# Side-chain changes in a nanobody against a TPM domain

The nanobody covers a surface of a TPM domain-containing protein from Alcaligenaceae where loops bearing a tryptophan and two arginines adjoin a strand edge and hydrophobic patches on nearby helices. All structures, and all gains and losses in binding, are computational estimates rather than measurements.

Target sequence: MAGNKWEWIGLDGLDGWWLSRRVFSKAMLERLTQKIHSSEQRHAGELVLAIEHDTPGHSRDTATRALEVFGRLKVWDTPLRTGLLLYISLNKHKFEIIADRGIQVEAAKWEEICSLLQSRFAAREYEQGLLQAIETIEEMLQNTCGSGAGPDDGQNHLPDAPVLL

Starting nanobody: EVQLVESGGGLVQAGGSLRLSCAASGFSISIAFMYWYRQAPGKEREWVAAISSDGSTSYADSVKGRFTISRDNSKNTVYLQMNSLKPEDTAVYYCNVANPGRRFALLDYWGQGTQVTVSS

The predicted pose of the binder on its target:
Amino acid sequence: MAGNKWEWIGLDGLDGWWLSRRVFSKAMLERLTQKIHSSEQRHAGELVLAIEHDTPGHSRDTATRALEVFGRLKVWDTPLRTGLLLYISLNKHKFEIIADRGIQVEAAKWEEICSLLQSRFAAREYEQGLLQAIETIEEMLQNTCGSGAGPDDGQNHLPDAPVLL
Amino acid sequence: EVQLVESGGGLVQAGGSLRLSCAASGFSISIAFMYWYRQAPGKEREWVAAISSDGSTSYADSVKGRFTISRDNSKNTVYLQMNSLKPEDTAVYYCNVANPGRRFALLDYWGQGTQVTVSS
């Protein structure tokens, strides 16, 4: 069932949506926020984590939805085009990554991050997977976008807190 | 195939107005992020304005209040209305799209540019 879509397979007999809802507590989201916040002080890259409980529209795929979220959350509006969206659809068990043009990273690195998340979520290690993915992403952004922070800092500040949709 | 064709450039006196158009083909601007950039002789290309898929806009400080980006999805066209033009606005203006043509990363596509010359 694996393909180019980044999804996790629920092994439980229950809807993954219900289980995921119980996992994404306020305390967990705060820990994710702190991880993103502390890391993004060091580079021009801006990771936005969006978690959508119930992705709308049966005729709309998650890639299209992620583009809408990218627009709505203004991830496109950074001084150096260094916005990055990690979108998670809880009810569809899928992730999407959208990197703006200022983030010059090989597709293989993104695939590695997605594979990590897929594996962790399949094992129900949701927070651990996200924290590890965030750490990996933030190191990559520091290595790729760090030199861009000086001349144009403070133009746009995207949310560090996960956005619940 | 993605194509962007700018038009509407020309010579105008300081204080005047021009409207640039960017006709897009090969994709729908309704789901894309569209930008105007400009490049003056001997300078690096700089961002001017942007319009998101949901119609939200953003502007460089140097043009804020004078320039307006807009779009017409039915014509698949983006516009830049330039008012109160100054000699320092003289540049080649480029239409640009950030388009989801690849996994993970948005792709850049650029038009050929249209010359705007503002005389004193």

Numbering is sequential along each chain and follows no antibody scheme. In the starting complex, binder Phe33, Ala50, Ser52 and Ser58 surround target Trp76, while binder Tyr35, Tyr37 and Trp47 meet target Arg81. CDR3 engages target Arg101 through Asn96, Ala98 and Asp108, and its Phe104 and Leu106 form backbone hydrogen bonds with target Ala99. Each variant is made from, and compared with, the best design so far, called the parent.

## CDR1 and CDR2 around target Trp76

The model suggests that I31T/S58T greatly loosens binding relative to the parent. In CDR1, Ile31 has no stable contact, whereas CDR2 Ser58 lies against target Trp76 and hydrogen-bonds to target Asp77. Threonine keeps the hydroxyl but adds a methyl that may crowd this site. The variant has no reliable pose, however, and either change could be responsible.

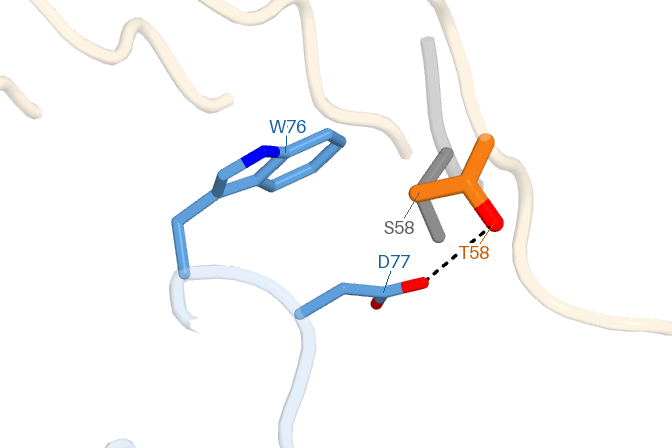
S58T beside target Trp76 and Asp77, with the old side chain gray, the new one orange and target residues blue. Dashes in these pictures mark polar contacts in a single prediction; the description keeps to bonds found in a majority of the models.

Next is F33N/S52G, which is predicted to hurt binding. In CDR1, Phe33 covers target Phe70, Gly71 and Trp76, of which the smaller, polar asparagine keeps only Trp76. Glycine gives up the packing and hydrogen bond of CDR2 Ser52 with that tryptophan. Binder Ile31 gains contact with target Glu68, but binder Trp47 and Arg103 lose target Arg81 and Trp6, respectively. Reduced burial plausibly explains the decline.

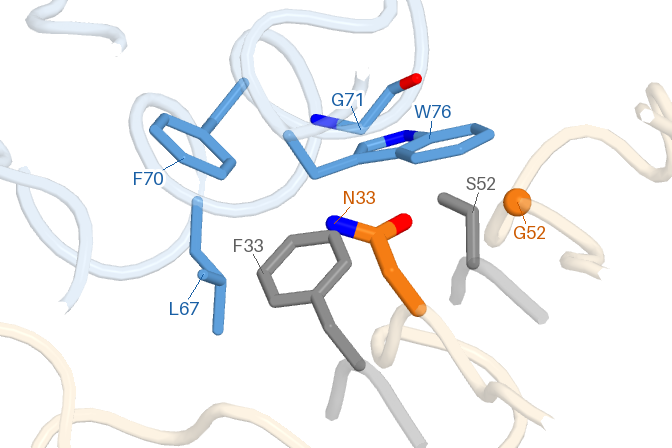
F33N/S52G with target Leu67, Phe70, Gly71 and Trp76.

The computed effect of F33Y/A50Q is to reduce binding sharply. Phe33 and CDR2 Ala50 both touch target Trp76 in the parent. The changes add bulk and polarity where space may be limited, although the variant cannot be placed well enough to confirm this.

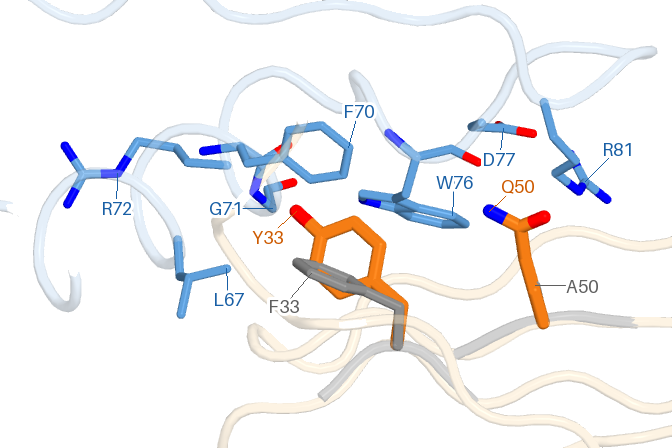
F33Y/A50Q overlaid on the parent's pose, near target Phe70, Gly71, Trp76 and Arg81.

## CDR3 at target Arg101 and Trp6

The binder with F33L/D108T is predicted to underperform the parent by a wide margin. Leucine removes the aromatic ring facing target Phe70 and Trp76, and threonine removes the charge that lets Asp108 form a salt bridge with target Arg101. No dependable complex emerges, and the two losses cannot be separated.

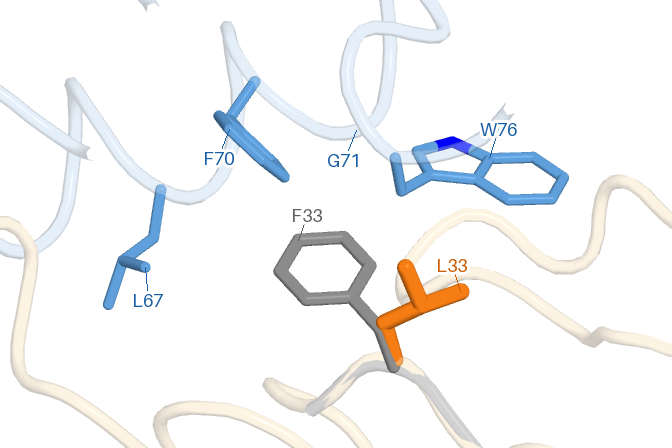
F33L overlaid on the parent's pose, with target Leu67, Phe70, Gly71 and Trp76.

The F33L/F104V variant is expected to bind far less strongly than the parent. Binder Phe104 sits among target Trp6, Ile97, Trp110, Glu111 and Cys114, a pocket that valine is probably too short to fill. With Phe33 also replaced, two aromatic contacts go at once, and the binding mode becomes uncertain.

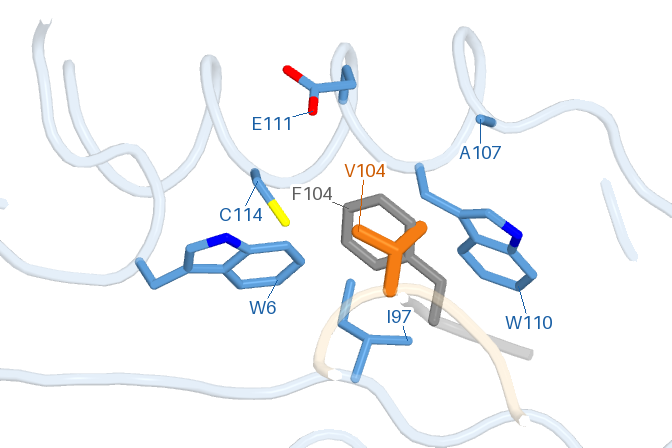
F104V among target Trp6, Ile97, Trp110, Glu111 and Cys114.

Set against the parent, F104Y/L107I outperforms it in the prediction and is carried forward. Tyr104 keeps the backbone bond to target Ala99 and the packing against target Ile97, Trp110 and Glu111. It now hydrogen-bonds to target Trp6 and touches target Ala107 instead of Cys114, while binder Arg103 leaves Trp6. Binder residue 107 only grazes target Arg101 either way, so the likelier source of the gain is a hydroxyl added without sacrificing the ring.

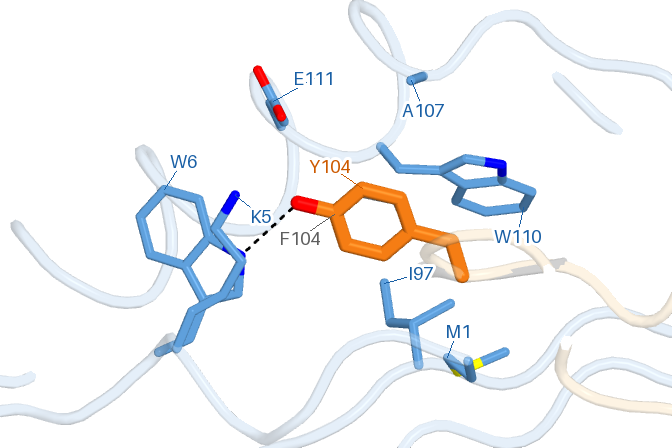
F104Y among target Trp6, Ile97, Ala107, Trp110 and Glu111.

## The charged loops and their neighbors

Modeling suggests that S58Y/A98E loosens binding substantially relative to the new parent. Ser58 fits against target Trp76 and Asp77, and CDR3 Ala98 against target Arg101. Glutamate could in principle pair with that arginine, but both changes put large side chains in place of small ones. Crowding is a plausible cause, though no trustworthy pose is available to show it.

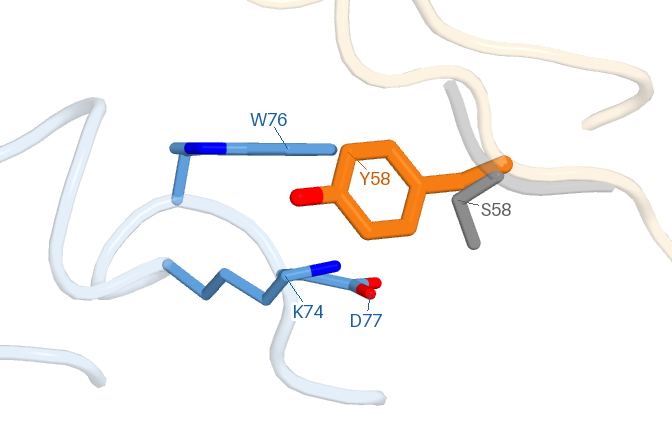
S58Y overlaid on the parent's pose, with target Lys74, Trp76 and Asp77.

S52A/D108W comes next, and it is computed to hurt binding badly. Alanine lacks the hydroxyl through which Ser52 bonds to target Trp76, and tryptophan puts a bulky neutral ring where Asp108 pairs with target Arg101. Tryptophan can stack on arginine, but the poorly defined complex gives no sign of such compensation.

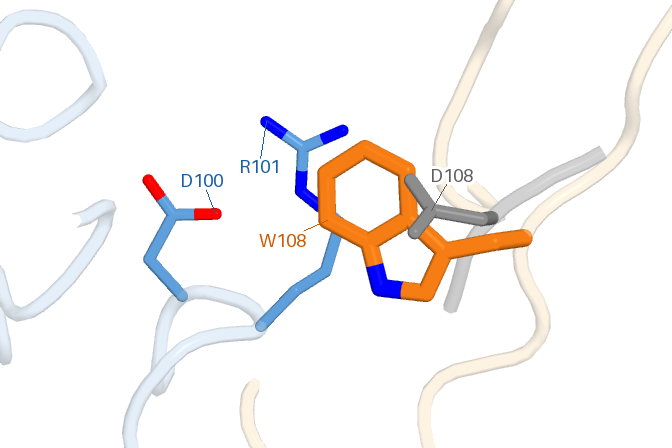
D108W overlaid on the parent's pose, with target Asp100 and Arg101.

What R103H/D108Q does in the model is reduce binding steeply. In this parent, CDR3 Arg103 forms a salt bridge with target Glu111 while lying near the like charge of target Lys5. Histidine might ease that repulsion, but the largely neutral replacements give up both this bridge and the one to target Arg101. Their own contacts remain unresolved.

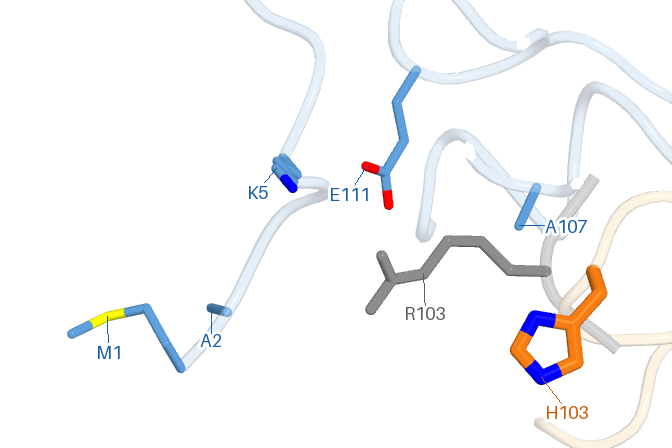
R103H near target Met1, Ala2, Lys5, Ala107 and Glu111.

The binder carrying Y35R/S52N falls far short of the parent in predicted binding. In CDR1, Tyr35 rests against target Arg81 and Arg101 and hydrogen-bonds to the latter, so an arginine here probably meets repulsion from both. Asparagine also enlarges binder position 52 beside target Trp76. The variant adopts no convincing orientation.

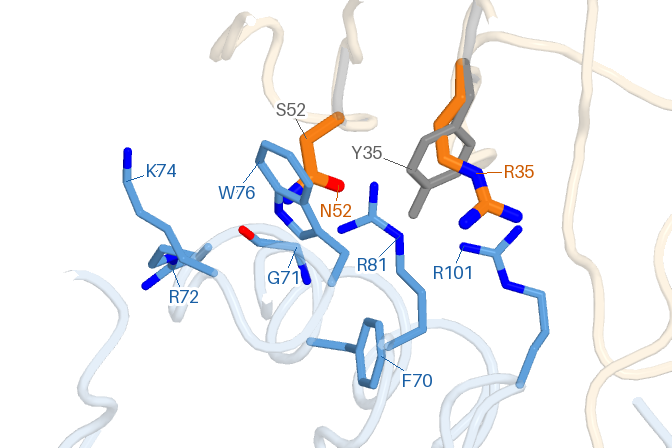
Y35R/S52N overlaid on the parent's pose, with target Trp76, Arg81 and Arg101.

## The strand edge and the adjoining helix

D54S/Y104F is estimated to bind less strongly than the parent. Phe104 regains the original packing against target Trp6 and Cys114 but loses the Trp6 hydrogen bond and the contact with target Ala107. In CDR2, Ser54 drops the faint contacts of Asp54 with target Gly71 and Arg72, and Ser52 loses its hydrogen bond to target Trp76. The reversal supports a preference for tyrosine at 104 without isolating it.

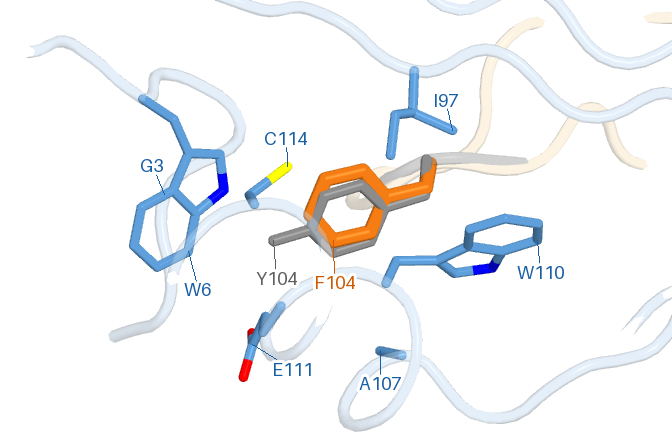
Y104F among target Trp6, Ile97, Ala107, Trp110, Glu111 and Cys114.

Compared with the parent, A98F/A105W underperforms heavily in the calculation. Binder Ala98 lies against target Arg101, and binder Ala105 just brushes target Ala99, between the two CDR3 residues that bond to its backbone. Two large rings may prevent the loop from seating along the strand, although the modeled arrangement is too uncertain to tell.

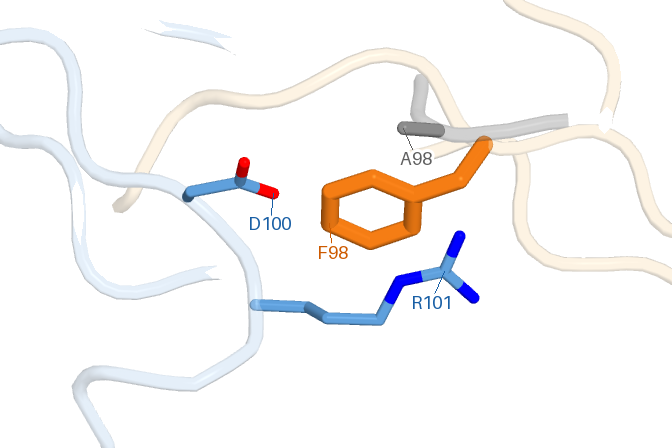
A98F beside target Asp100 and Arg101.

The model indicates that F33Y/S52Y greatly loosens binding. Both parent residues contact target Trp76, and Phe33 also covers the target helix at Phe70 and Gly71. No clear pose results. An added hydroxyl at 33 and a whole ring at 52 may exceed the room available, and the apparent benefit of tyrosine at 104 need not transfer to another site.

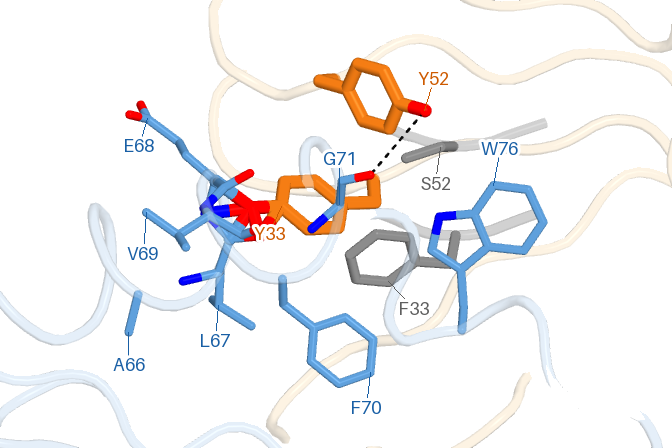
F33Y/S52Y with target Leu67, Phe70, Gly71 and Trp76.

Turning to D54E/L106I, the prediction is that it severely hurts binding. Asp54 is peripheral, whereas binder Leu106 contacts target Phe70, Ile98, Asp100 and Arg101 and bonds to the backbone of target Ala99. Isoleucine branches closer to the backbone and might disturb that fit. Without a reliable complex, the contacts do not explain so large an effect from two conservative changes.

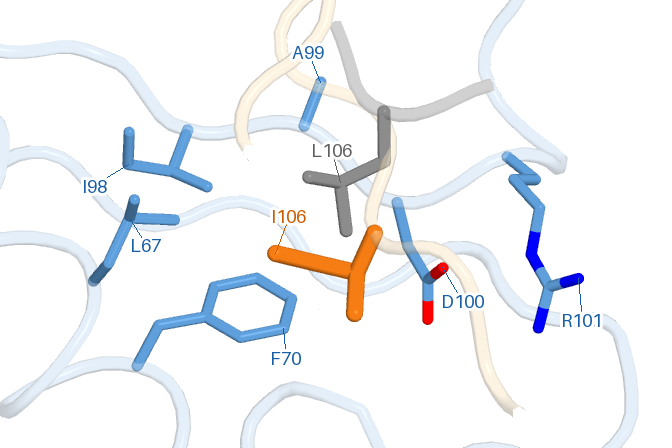
L106I with target Phe70, Ile98, Ala99, Asp100 and Arg101.

## The partners of target Arg101

The predicted effect of D54E/D108K is a large reduction in binding. Glutamate preserves the charge at binder position 54, but lysine reverses it at 108, directly opposite target Arg101. Replacing a salt bridge with repulsion is a reasonable explanation, though the pose is undetermined and a contribution from D54E cannot be excluded.

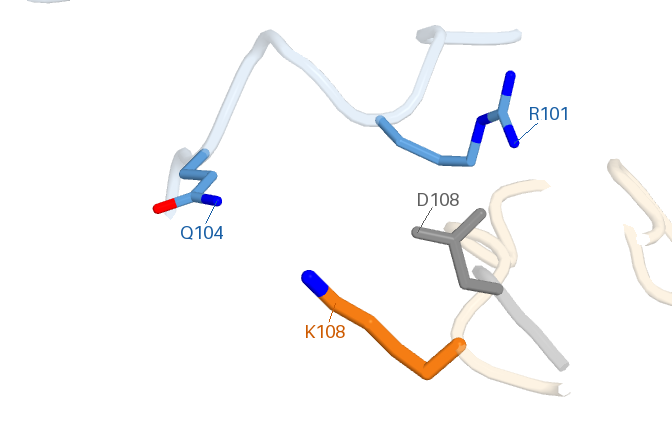
D108K overlaid on the parent's pose, with target Arg101 and Gln104.

The binder with Y35I/D108G is expected to trail the parent by a long way. Isoleucine cannot reproduce the hydrogen bond from Tyr35 to target Arg101 or its flat face against target Arg81, and glycine removes the Asp108 salt bridge. Stripping two partners from Arg101 may be why the nanobody finds no settled position.

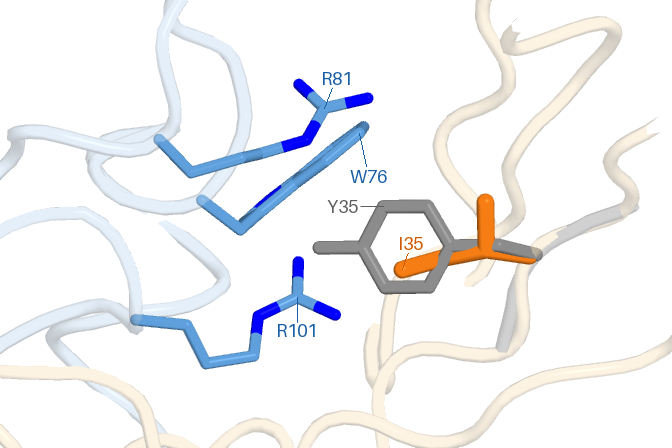
Y35I overlaid on the parent's pose, with target Trp76, Arg81 and Arg101.

## The margins of CDR2 and CDR3

The S56D/R102S variant is predicted to bind more strongly than the parent and replaces it. CDR2 residue 56 lies against target Trp76 before and after, while CDR3 Ser102 gives up the slight contact of Arg102 with target Ala2. Binder Tyr104 gains a hydrogen bond to target Glu111, and binder Ser52 loses its bond to target Trp76. Both changes make the nanobody less positive, which may suit a site rich in lysine and arginine.

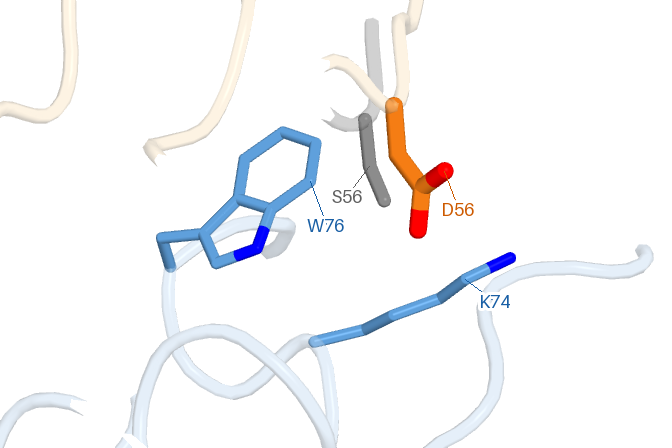
S56D beside target Lys74 and Trp76.

Against this parent, S53N/A105T comes out ahead in computed binding and is also retained. In CDR2, Ser53 only skims target Gly71, whereas the longer Asn53 hydrogen-bonds to the backbone of target Leu67. In CDR3, Thr105 extends a light contact with target Ala99 to target Asp100, Arg101, Ile103 and Trp110. Either the new bond or the fuller fit could account for the gain.

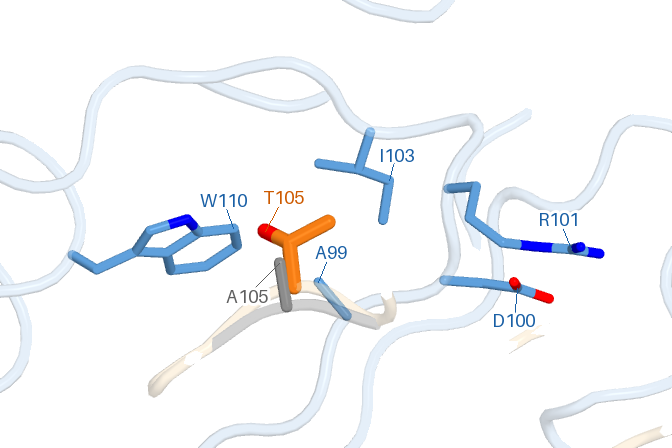
A105T with target Ala99, Asp100, Arg101, Ile103 and Trp110.

## The interface as a whole

The best design carries S53N/S56D/R102S/F104Y/A105T/L107I and is predicted to bind far better than the starting nanobody. Its interface is modeled with confidence and includes a salt bridge from binder Asp56 to target Lys74, as well as a hydrogen bond from binder Arg103 to the backbone of target Gly3.

Final nanobody: EVQLVESGGGLVQAGGSLRLSCAASGFSISIAFMYWYRQAPGKEREWVAAISNDGDTSYADSVKGRFTISRDNSKNTVYLQMNSLKPEDTAVYYCNVANPGSRYTLIDYWGQGTQVTVSS

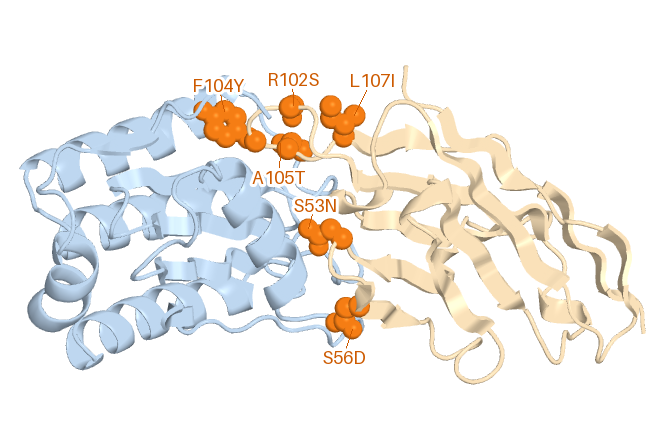
The final complex, with the target pale blue, the binder pale orange and side chains that differ from the start as orange spheres.

Because changes come in pairs, preferences at single positions are inferences. Around target Trp76, the predictions favor a binder with phenylalanine at 33 and small side chains at 50, 52 and 58. At target Arg81 and Arg101, they favor binder Tyr35, a small residue at 98 and the negative charge of Asp108, supported by the unchanged Tyr37, Trp47 and Asn96. Along the target strand, they favor binder Leu106 and an aromatic residue at 104, preferably tyrosine, both bonded to the backbone of target Ala99.

Around this core, the predictions favor modest polar residues in the binder: asparagine at 53, aspartate at 56, serine at 102 and threonine at 105. They disfavor shrinking the aromatic anchors, adding bulk at the small contact positions, removing the charge at 108 and placing positive charge opposite the target's arginines.